User: The target is shikimate kinase from Flavobacteriaceae.

Target sequence: MKKIIICGYMGSGKTTIARLLALATEIPHLDLDEIIVREAQKSVQQIFEQDGEIKFRKMEHTLLKGLLDVEDEFILSVGGGTPCYANNHLFLQREDVISIYLKAGIPQIIERTTAQGTSRPLIDKLSGQELYDFIGQHLFERSYYYNHAKHTVVTDGKTPETIVNEIVSLL

Starting binder: MSLEEEVKAFMEKLSPEQRKVFERALKDLESLDEDGPVEQFDAETAEKYGMAMGLPNDLAFEHYKLMMKLRDALKEERRRQ

This is the structural model for those sequences.
Amino acid sequence: MKKIIICGYMGSGKTTIARLLALATEIPHLDLDEIIVREAQKSVQQIFEQDGEIKFRKMEHTLLKGLLDVEDEFILSVGGGTPCYANNHLFLQREDVISIYLKAGIPQIIERTTAQGTSRPLIDKLSGQELYDFIGQHLFERSYYYNHAKHTVVTDGKTPETIVNEIVSLL
Amino acid sequence: MSLEEEVKAFMEKLSPEQRKVFERALKDLESLDEDGPVEQFDAETAEKYGMAMGLPNDLAFEHYKLMMKLRDALKEERRRQ
Repeated sequence: MKKIIICGYMGSGKTTIARLLALATEIPHLDLDEIIVREAQKSVQQIFEQDGEIKFRKMEHTLLKGLLDVEDEFILSVGGGTPCYANNHLFLQREDVISIYLKAGIPQIIERTTAQGTSRPLIDKLSGQELYDFIGQHLFERSYYYNHAKHTVVTDGKTPETIVNEIVSLL
Repeated sequence: MSLEEEVKAFMEKLSPEQRKVFERALKDLESLDEDGPVEQFDAETAEKYGMAMGLPNDLAFEHYKLMMKLRDALKEERRRQ
């Protein structure tokens, strides 16, 4: 049975696209961060505060592997960091996984994160060229992992409907 | 000034509760070699620890810069081993 994984940097629209894809395909949508929060009975911030990143990433890896090892079909949206830790990027290459990197350009990421109000201290502090450089560096460090997805869908200049139709054509 | 002095100076700005979280971030950074390259402690990780400490934006940014310096120094140290 096929699992669809939607990954990408913040501001790429992963969760929104995953929900719309679920409606279009009638395949259920799961969000990995919501599952982690439910399992830990703590917010992600509380997990970092009380347990630390290492324990968060180990829990993330374990839950992700557990989801992929069942026979169910689902669309899974993952956090921007999920592929980047614990060799999780290798799950994107599984035979039973259709993995999709939602690739947004730096200007679109900036537009979406500033327009929506992110409550991210570094984003809120930076503007102009400093923000561009910060996002560019961070995205560069993460691109290696995202590029392990079997498919890349560029989001720049596209409506959510167009993006969803493009993804459906890859299934 | 040395990175050890920068760490000490930063810790003096923190409450005891904030210091516990910062010390956890330091331990996690040192442990990443066992689970992959030290580059995995990235800007998001540093930001999340700053948020967990409840730091105001200026101090959160200072924390981020310090953690990235420590990560890069650790990466260089381990490359030489």

Reply: All structures and binding outcomes here are computed predictions rather than measurements.

User: What does M51N do to the binder?

Reply: M51, in helix 3, rests against the target's P121 and hydrogen-bonds through its backbone to the target's Q45. The prediction is essentially unchanged, so the starting design remains the baseline. N51 only grazes those residues, and the binder's E47 loses a hydrogen bond to the target's L122 backbone. These contacts seem dispensable here.

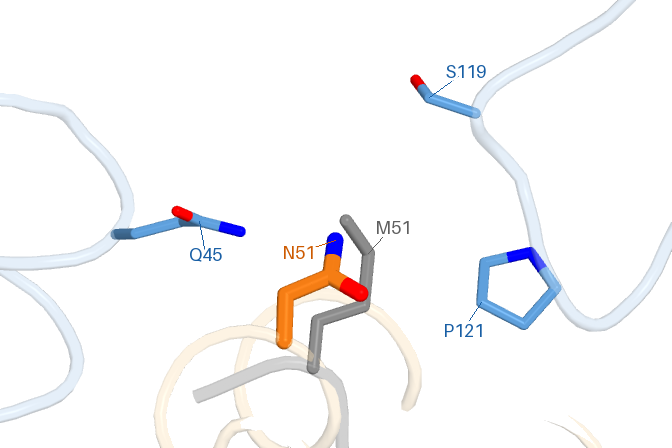
M51N near the target's Q45, S119 and P121, with the old side chain gray, the new one orange and target residues blue. Dashes in these pictures mark polar contacts in a single prediction; some don't hold up in repeat predictions, and the text doesn't count them.

User: What about D35N+T45K+A52H?

Reply: D35, in helix 2, has no lasting target contact. In helix 3, T45 hydrogen-bonds to the target's E53 and Y85, and A52 lies against its E49. This candidate comes out behind in the prediction, with no reliable binding arrangement. Lysine may be too long for threonine's hydrogen-bonding site, but any of the mutations could be responsible.

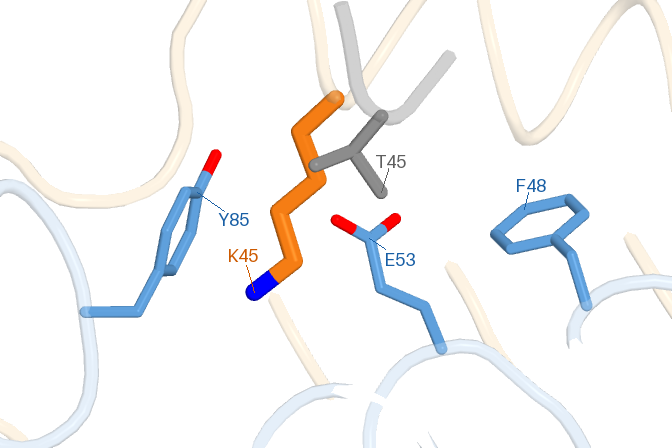
T45K with the target's F48, E53 and Y85.

User: D28, in binder helix 2, touches the target's I54 and hydrogen-bonds to its E53 backbone. How does D28Y fare?

Reply: The calculation disfavors it and cannot place the binder with confidence. A carboxylate is a good partner for a backbone NH, and a bulky aromatic ring probably cannot fill that role.

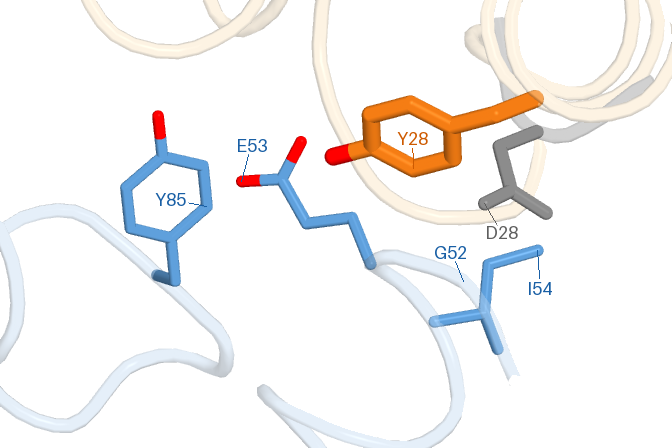
D28Y beside the target's G52, E53, I54 and Y85.

User: And E44R+T45G+A52M?

Reply: E44, in helix 3, forms a salt bridge with the target's R142, while T45 and A52 meet its E53, Y85 and E49 as before. The combination is expected to hurt, and the docking becomes uncertain. Arginine would face a like charge, and glycine removes a hydroxyl and can loosen a helix, though their effects cannot be separated.

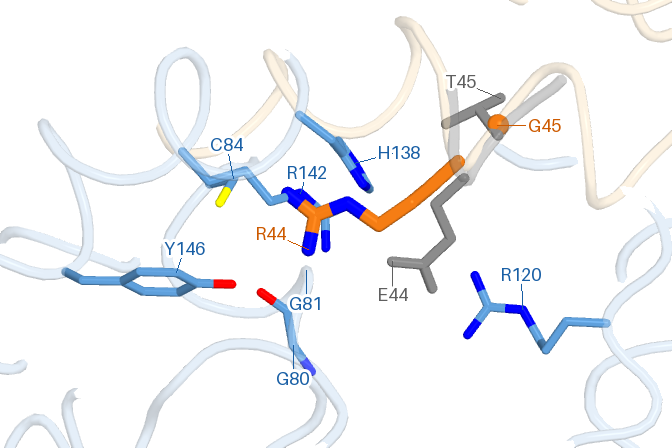
E44R+T45G laid onto the earlier design's pose, near target residues including C84, R120, H138 and R142.

User: What happens with D42E+A52Y+N57W?

Reply: The loop residue D42 hydrogen-bonds to the target's Y85 and H138 and pairs with its R142. A52 touches the target's E49, and N57, in helix 4, its P121. The modelled interaction gets weaker, leaving no dependable pose. All three side chains grow, so crowding is plausible, but its source is unclear.

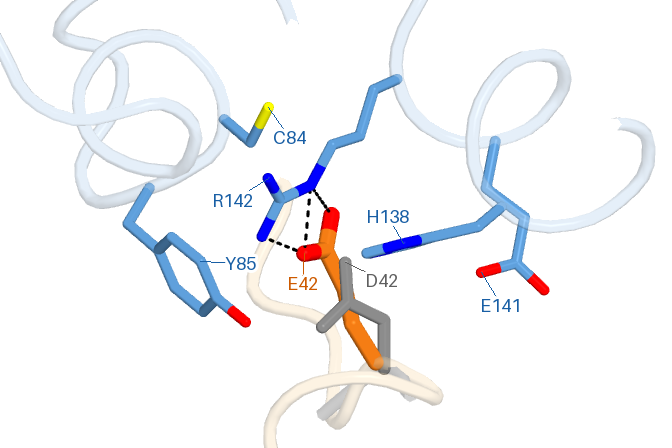
D42E among the target's Y85, H138, E141 and R142.

User: Suppose the only mutation is E47A.

Reply: E47, in helix 3, lies along the target's R120, P121 and L122, with a salt bridge to R120 and a hydrogen bond to the L122 backbone. Alanine is disfavored by the calculation, and no clear pose emerges. Since M51N sheds that hydrogen bond at no apparent cost, the lost charge pairing or packing is the likelier cause.

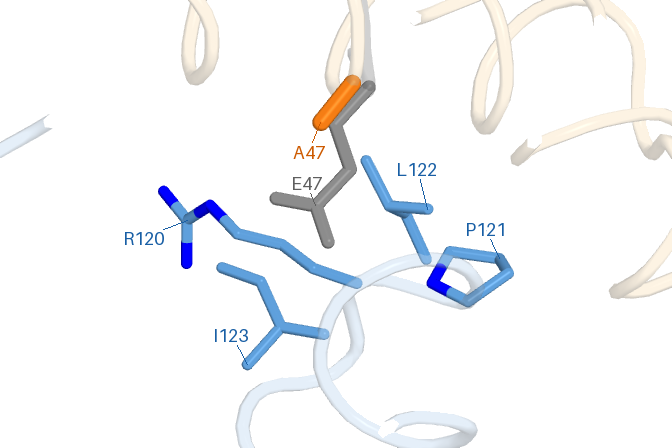
E47A next to the target's R120, P121, L122 and I123.

User: How does D35F+Q40G+N57S compare?

Reply: D35 has no regular partner, the loop residue Q40 bonds through its backbone to the target's Y85, and N57 leans on its P121. This candidate comes out ahead in the prediction and becomes the baseline. F35 now packs against the target's R57, K58 and A86. G40 keeps the Y85 bond, which needs no side chain, and S57 just brushes the target's P121 and K125. The added aromatic packing may help, but no mutation is tested alone.

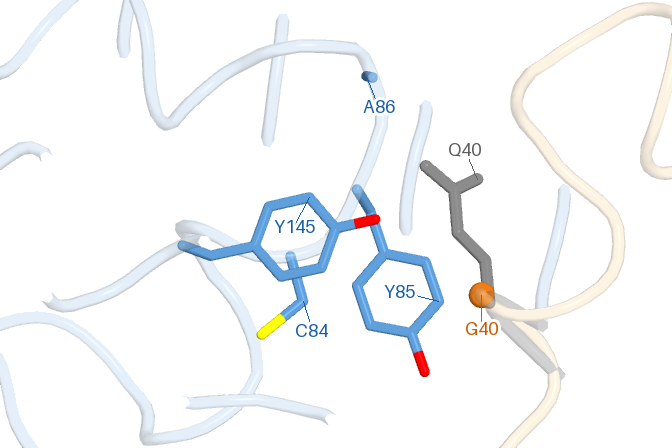
Q40G with the target's C84, Y85, A86 and Y145.

User: From there, what does F35S+E47F do?

Reply: F35 covers the target's R57, K58 and A86, and E47 pairs with its R120 and touches L122. The modelled interaction weakens, and the binder's placement is unreliable. Losing the ring at 35 may contribute, although the result with E47A suggests that removing the acid could be enough.

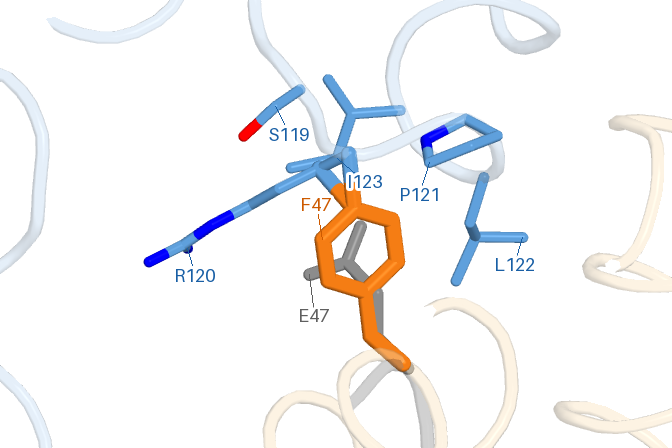
E47F alongside the target's S119 through I123.

User: What about R24Q+E47P?

Reply: R24, in helix 2, rests on the target's D51 and G52, and E47 holds the salt bridge to its R120. This pair falls far behind in the prediction, with no trustworthy pose. Proline removes the charge and probably distorts helix 3 too. What R24Q contributes is unknown.

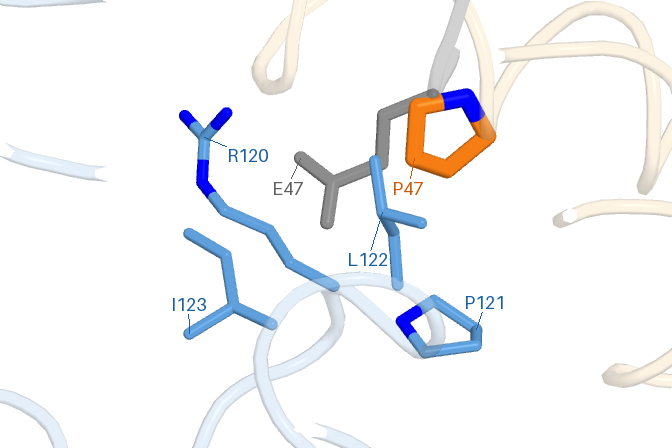
E47P near the target's R120, P121, L122 and I123.

User: And E44R by itself, replacing the binder's partner for the target's R142?

Reply: It is expected to hurt greatly, and the model finds no convincing arrangement. Here the charge reversal is isolated. The target's R57, R120 and R142 all lie nearby, so another arginine is probably repelled.

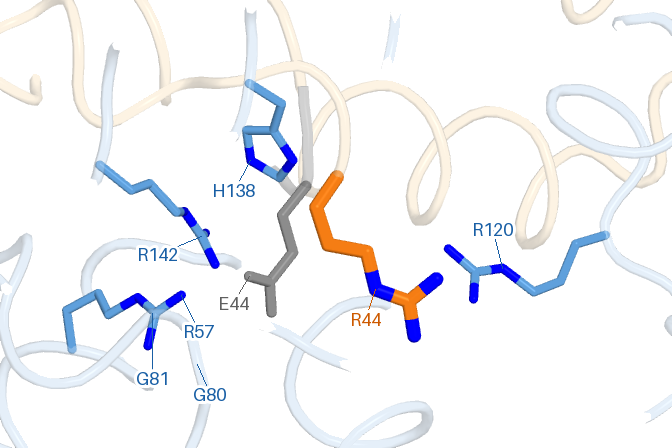
E44R with target residues including R57, R120, H138 and R142.

User: How does E39S+E47R+R71M fare?

Reply: The loop residue E39 skims the target's Y145, E47 pairs with its R120, and R71, in helix 4, pairs with its E141. The calculation strongly disfavors this candidate and yields no reliable pose. Two salt bridges are given up, and R47 would confront the target's R120. That fits the other replacements of E47, without settling each mutation's share.

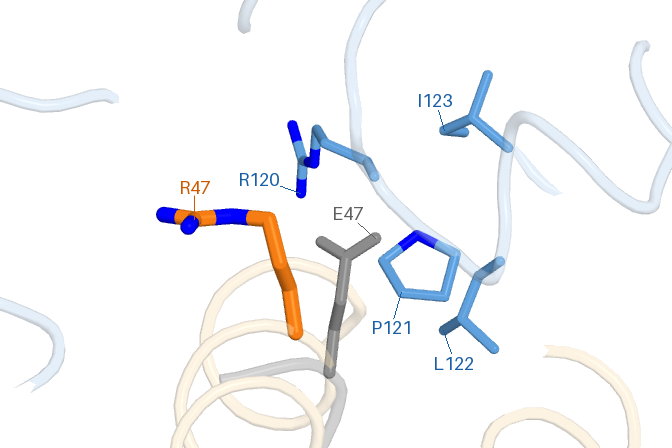
E47R laid onto the earlier design's pose, beside the target's R120 through I123.

User: Back to the binder's R24, which touches the target's D51 and G52: what does R24Y do?

Reply: Tyrosine comes out behind in the prediction, with the binding mode left uncertain. Its rigid ring may fit poorly against this turn of the target, though there are no dependable contacts to confirm that.

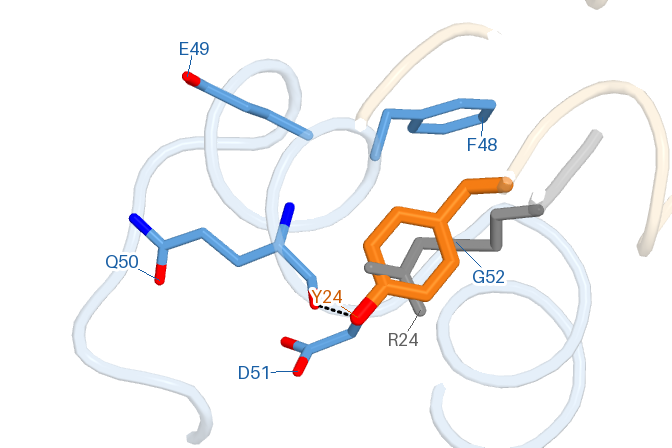
R24Y facing the target's F48 through G52.

User: What about D28E+F35D+E44D?

Reply: D28 meets the target's E53 backbone and I54, F35 its R57, K58 and A86, and E44 its R142. The prediction is about level, so the baseline stays. E28 preserves the backbone hydrogen bond, D35 loses steady contact, and D44 forms salt bridges with the target's R57, R120 and R142. Better charge pairing may offset the lost ring, or the ring may matter less than its contacts suggest.

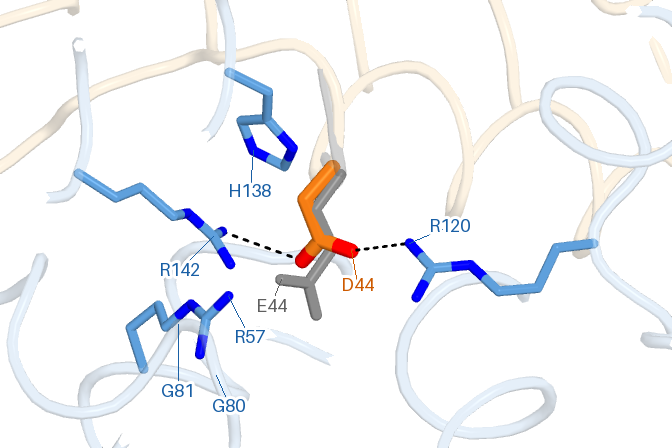
D44 replacing E44 near target residues including R57, R120 and R142.

User: What does T45S change?

Reply: T45 hydrogen-bonds to the target's E53 and Y85 and also presses against E53. With serine the modelled interaction gets much stronger, making this the new baseline. S45 keeps both hydrogen bonds without the packing, while the binder's V21 and K48 gain contact with the target's E49 and V44, respectively. Dropping a methyl group may let the helix settle more closely, though the contacts hardly explain so large a gain.

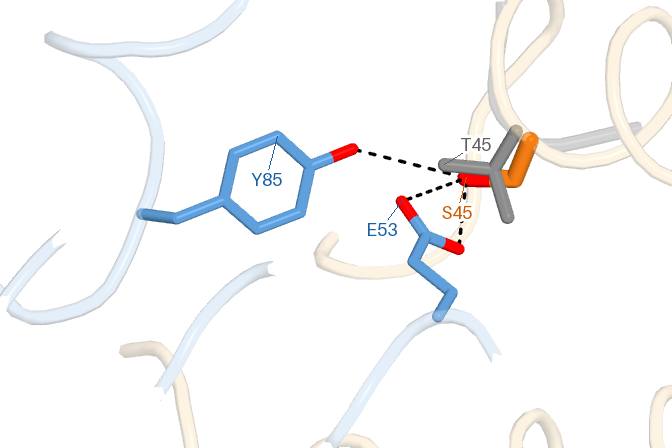
T45S with the target's E53 and Y85.

User: And R24L+G36N on that baseline?

Reply: R24 now hydrogen-bonds to the target's E49 backbone and touches its D51 and G52. G36, in the loop after helix 2, has no stable contact. The calculation favors this pair, and both are carried forward. L24 makes only glancing contact, but N36 lies against the target's C84, Y85 and Y145 and hydrogen-bonds to Y145. The binder's F35 trades contact with the target's R57 for a backbone bond to A86, and binder V38 reaches target Y144. A better-seated loop is a likely reason, although neither mutation is isolated.

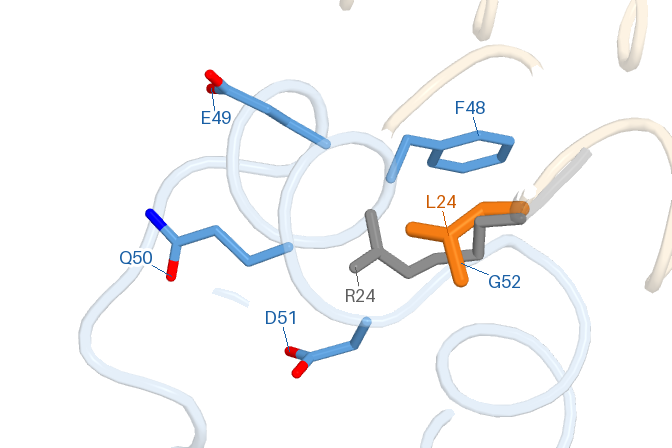
R24L opposite the target's F48 through G52.

User: How about E39D+M51N+R80Q?

Reply: E39 touches the target's E141 despite their like charges. M51 bonds through its backbone to the target's Q45 and lies against its R120, while R80, in helix 4, has no steady partner. These mutations are expected to hurt and are not kept. N51 retains only the backbone bond, and D39 and Q80 make no lasting contact. The binder also loses F35's backbone bond to target A86 and L32's packing on target E53. M51N alone was neutral in the starting design, so the cost may come from its new setting or the other mutations.

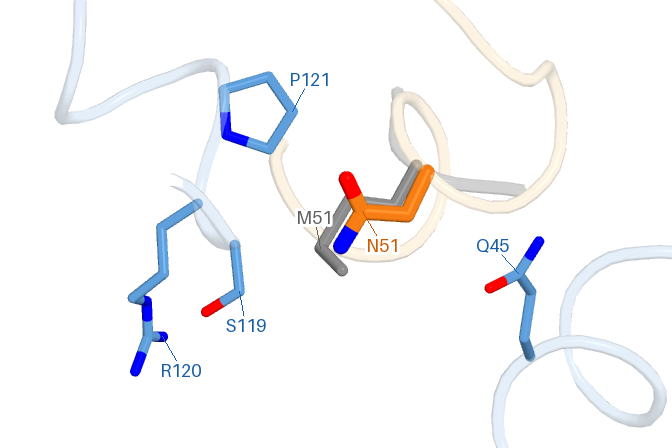
M51N with the target's Q45, S119, R120 and P121.

User: Which design is best overall, and what does this target want?

Reply: The best carries R24L+D35F+G36N+Q40G+T45S+N57S. It comes out far ahead of the start in the prediction, with a confidently modelled interface.

Final binder: MSLEEEVKAFMEKLSPEQRKVFELALKDLESLDEFNPVEGFDAESAEKYGMAMGLPSDLAFEHYKLMMKLRDALKEERRRQ

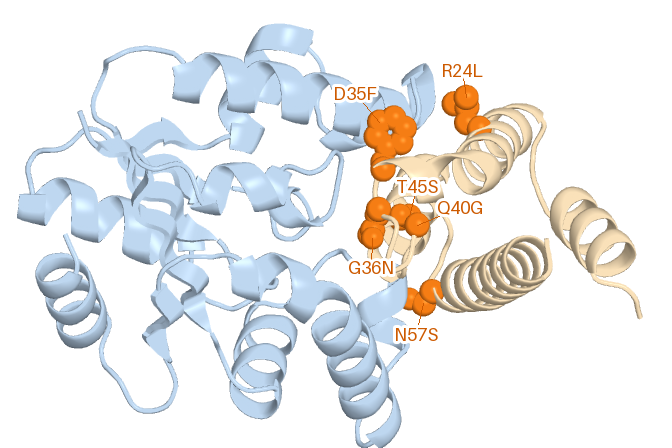
The final complex, with the target pale blue, the binder pale orange and side chains that differ from the start as orange spheres.

The predictions favor acids at binder positions 44 and 47, facing the target's R142 and R120, with D42 also engaging its R142 and H138. Position 45 does best with a small hydroxyl side chain directed at the target's E53, and position 28 suits an acid that can reach that residue's backbone. F35 and N36, each gained alongside other mutations, extend the interface over the target's C84, Y85, A86 and Y145.

The modelled interface also rests on untested binder residues: K48 and Y49 on the target's F48, F61 and Y64 on its L122, and D58 paired with its K125.

The predictions argue against arginine at 44, removing the acid at 47, and tyrosine at 24 or 28. Larger residues at 52 and lysine or glycine at 45 are also suspect, though they appear only in combinations.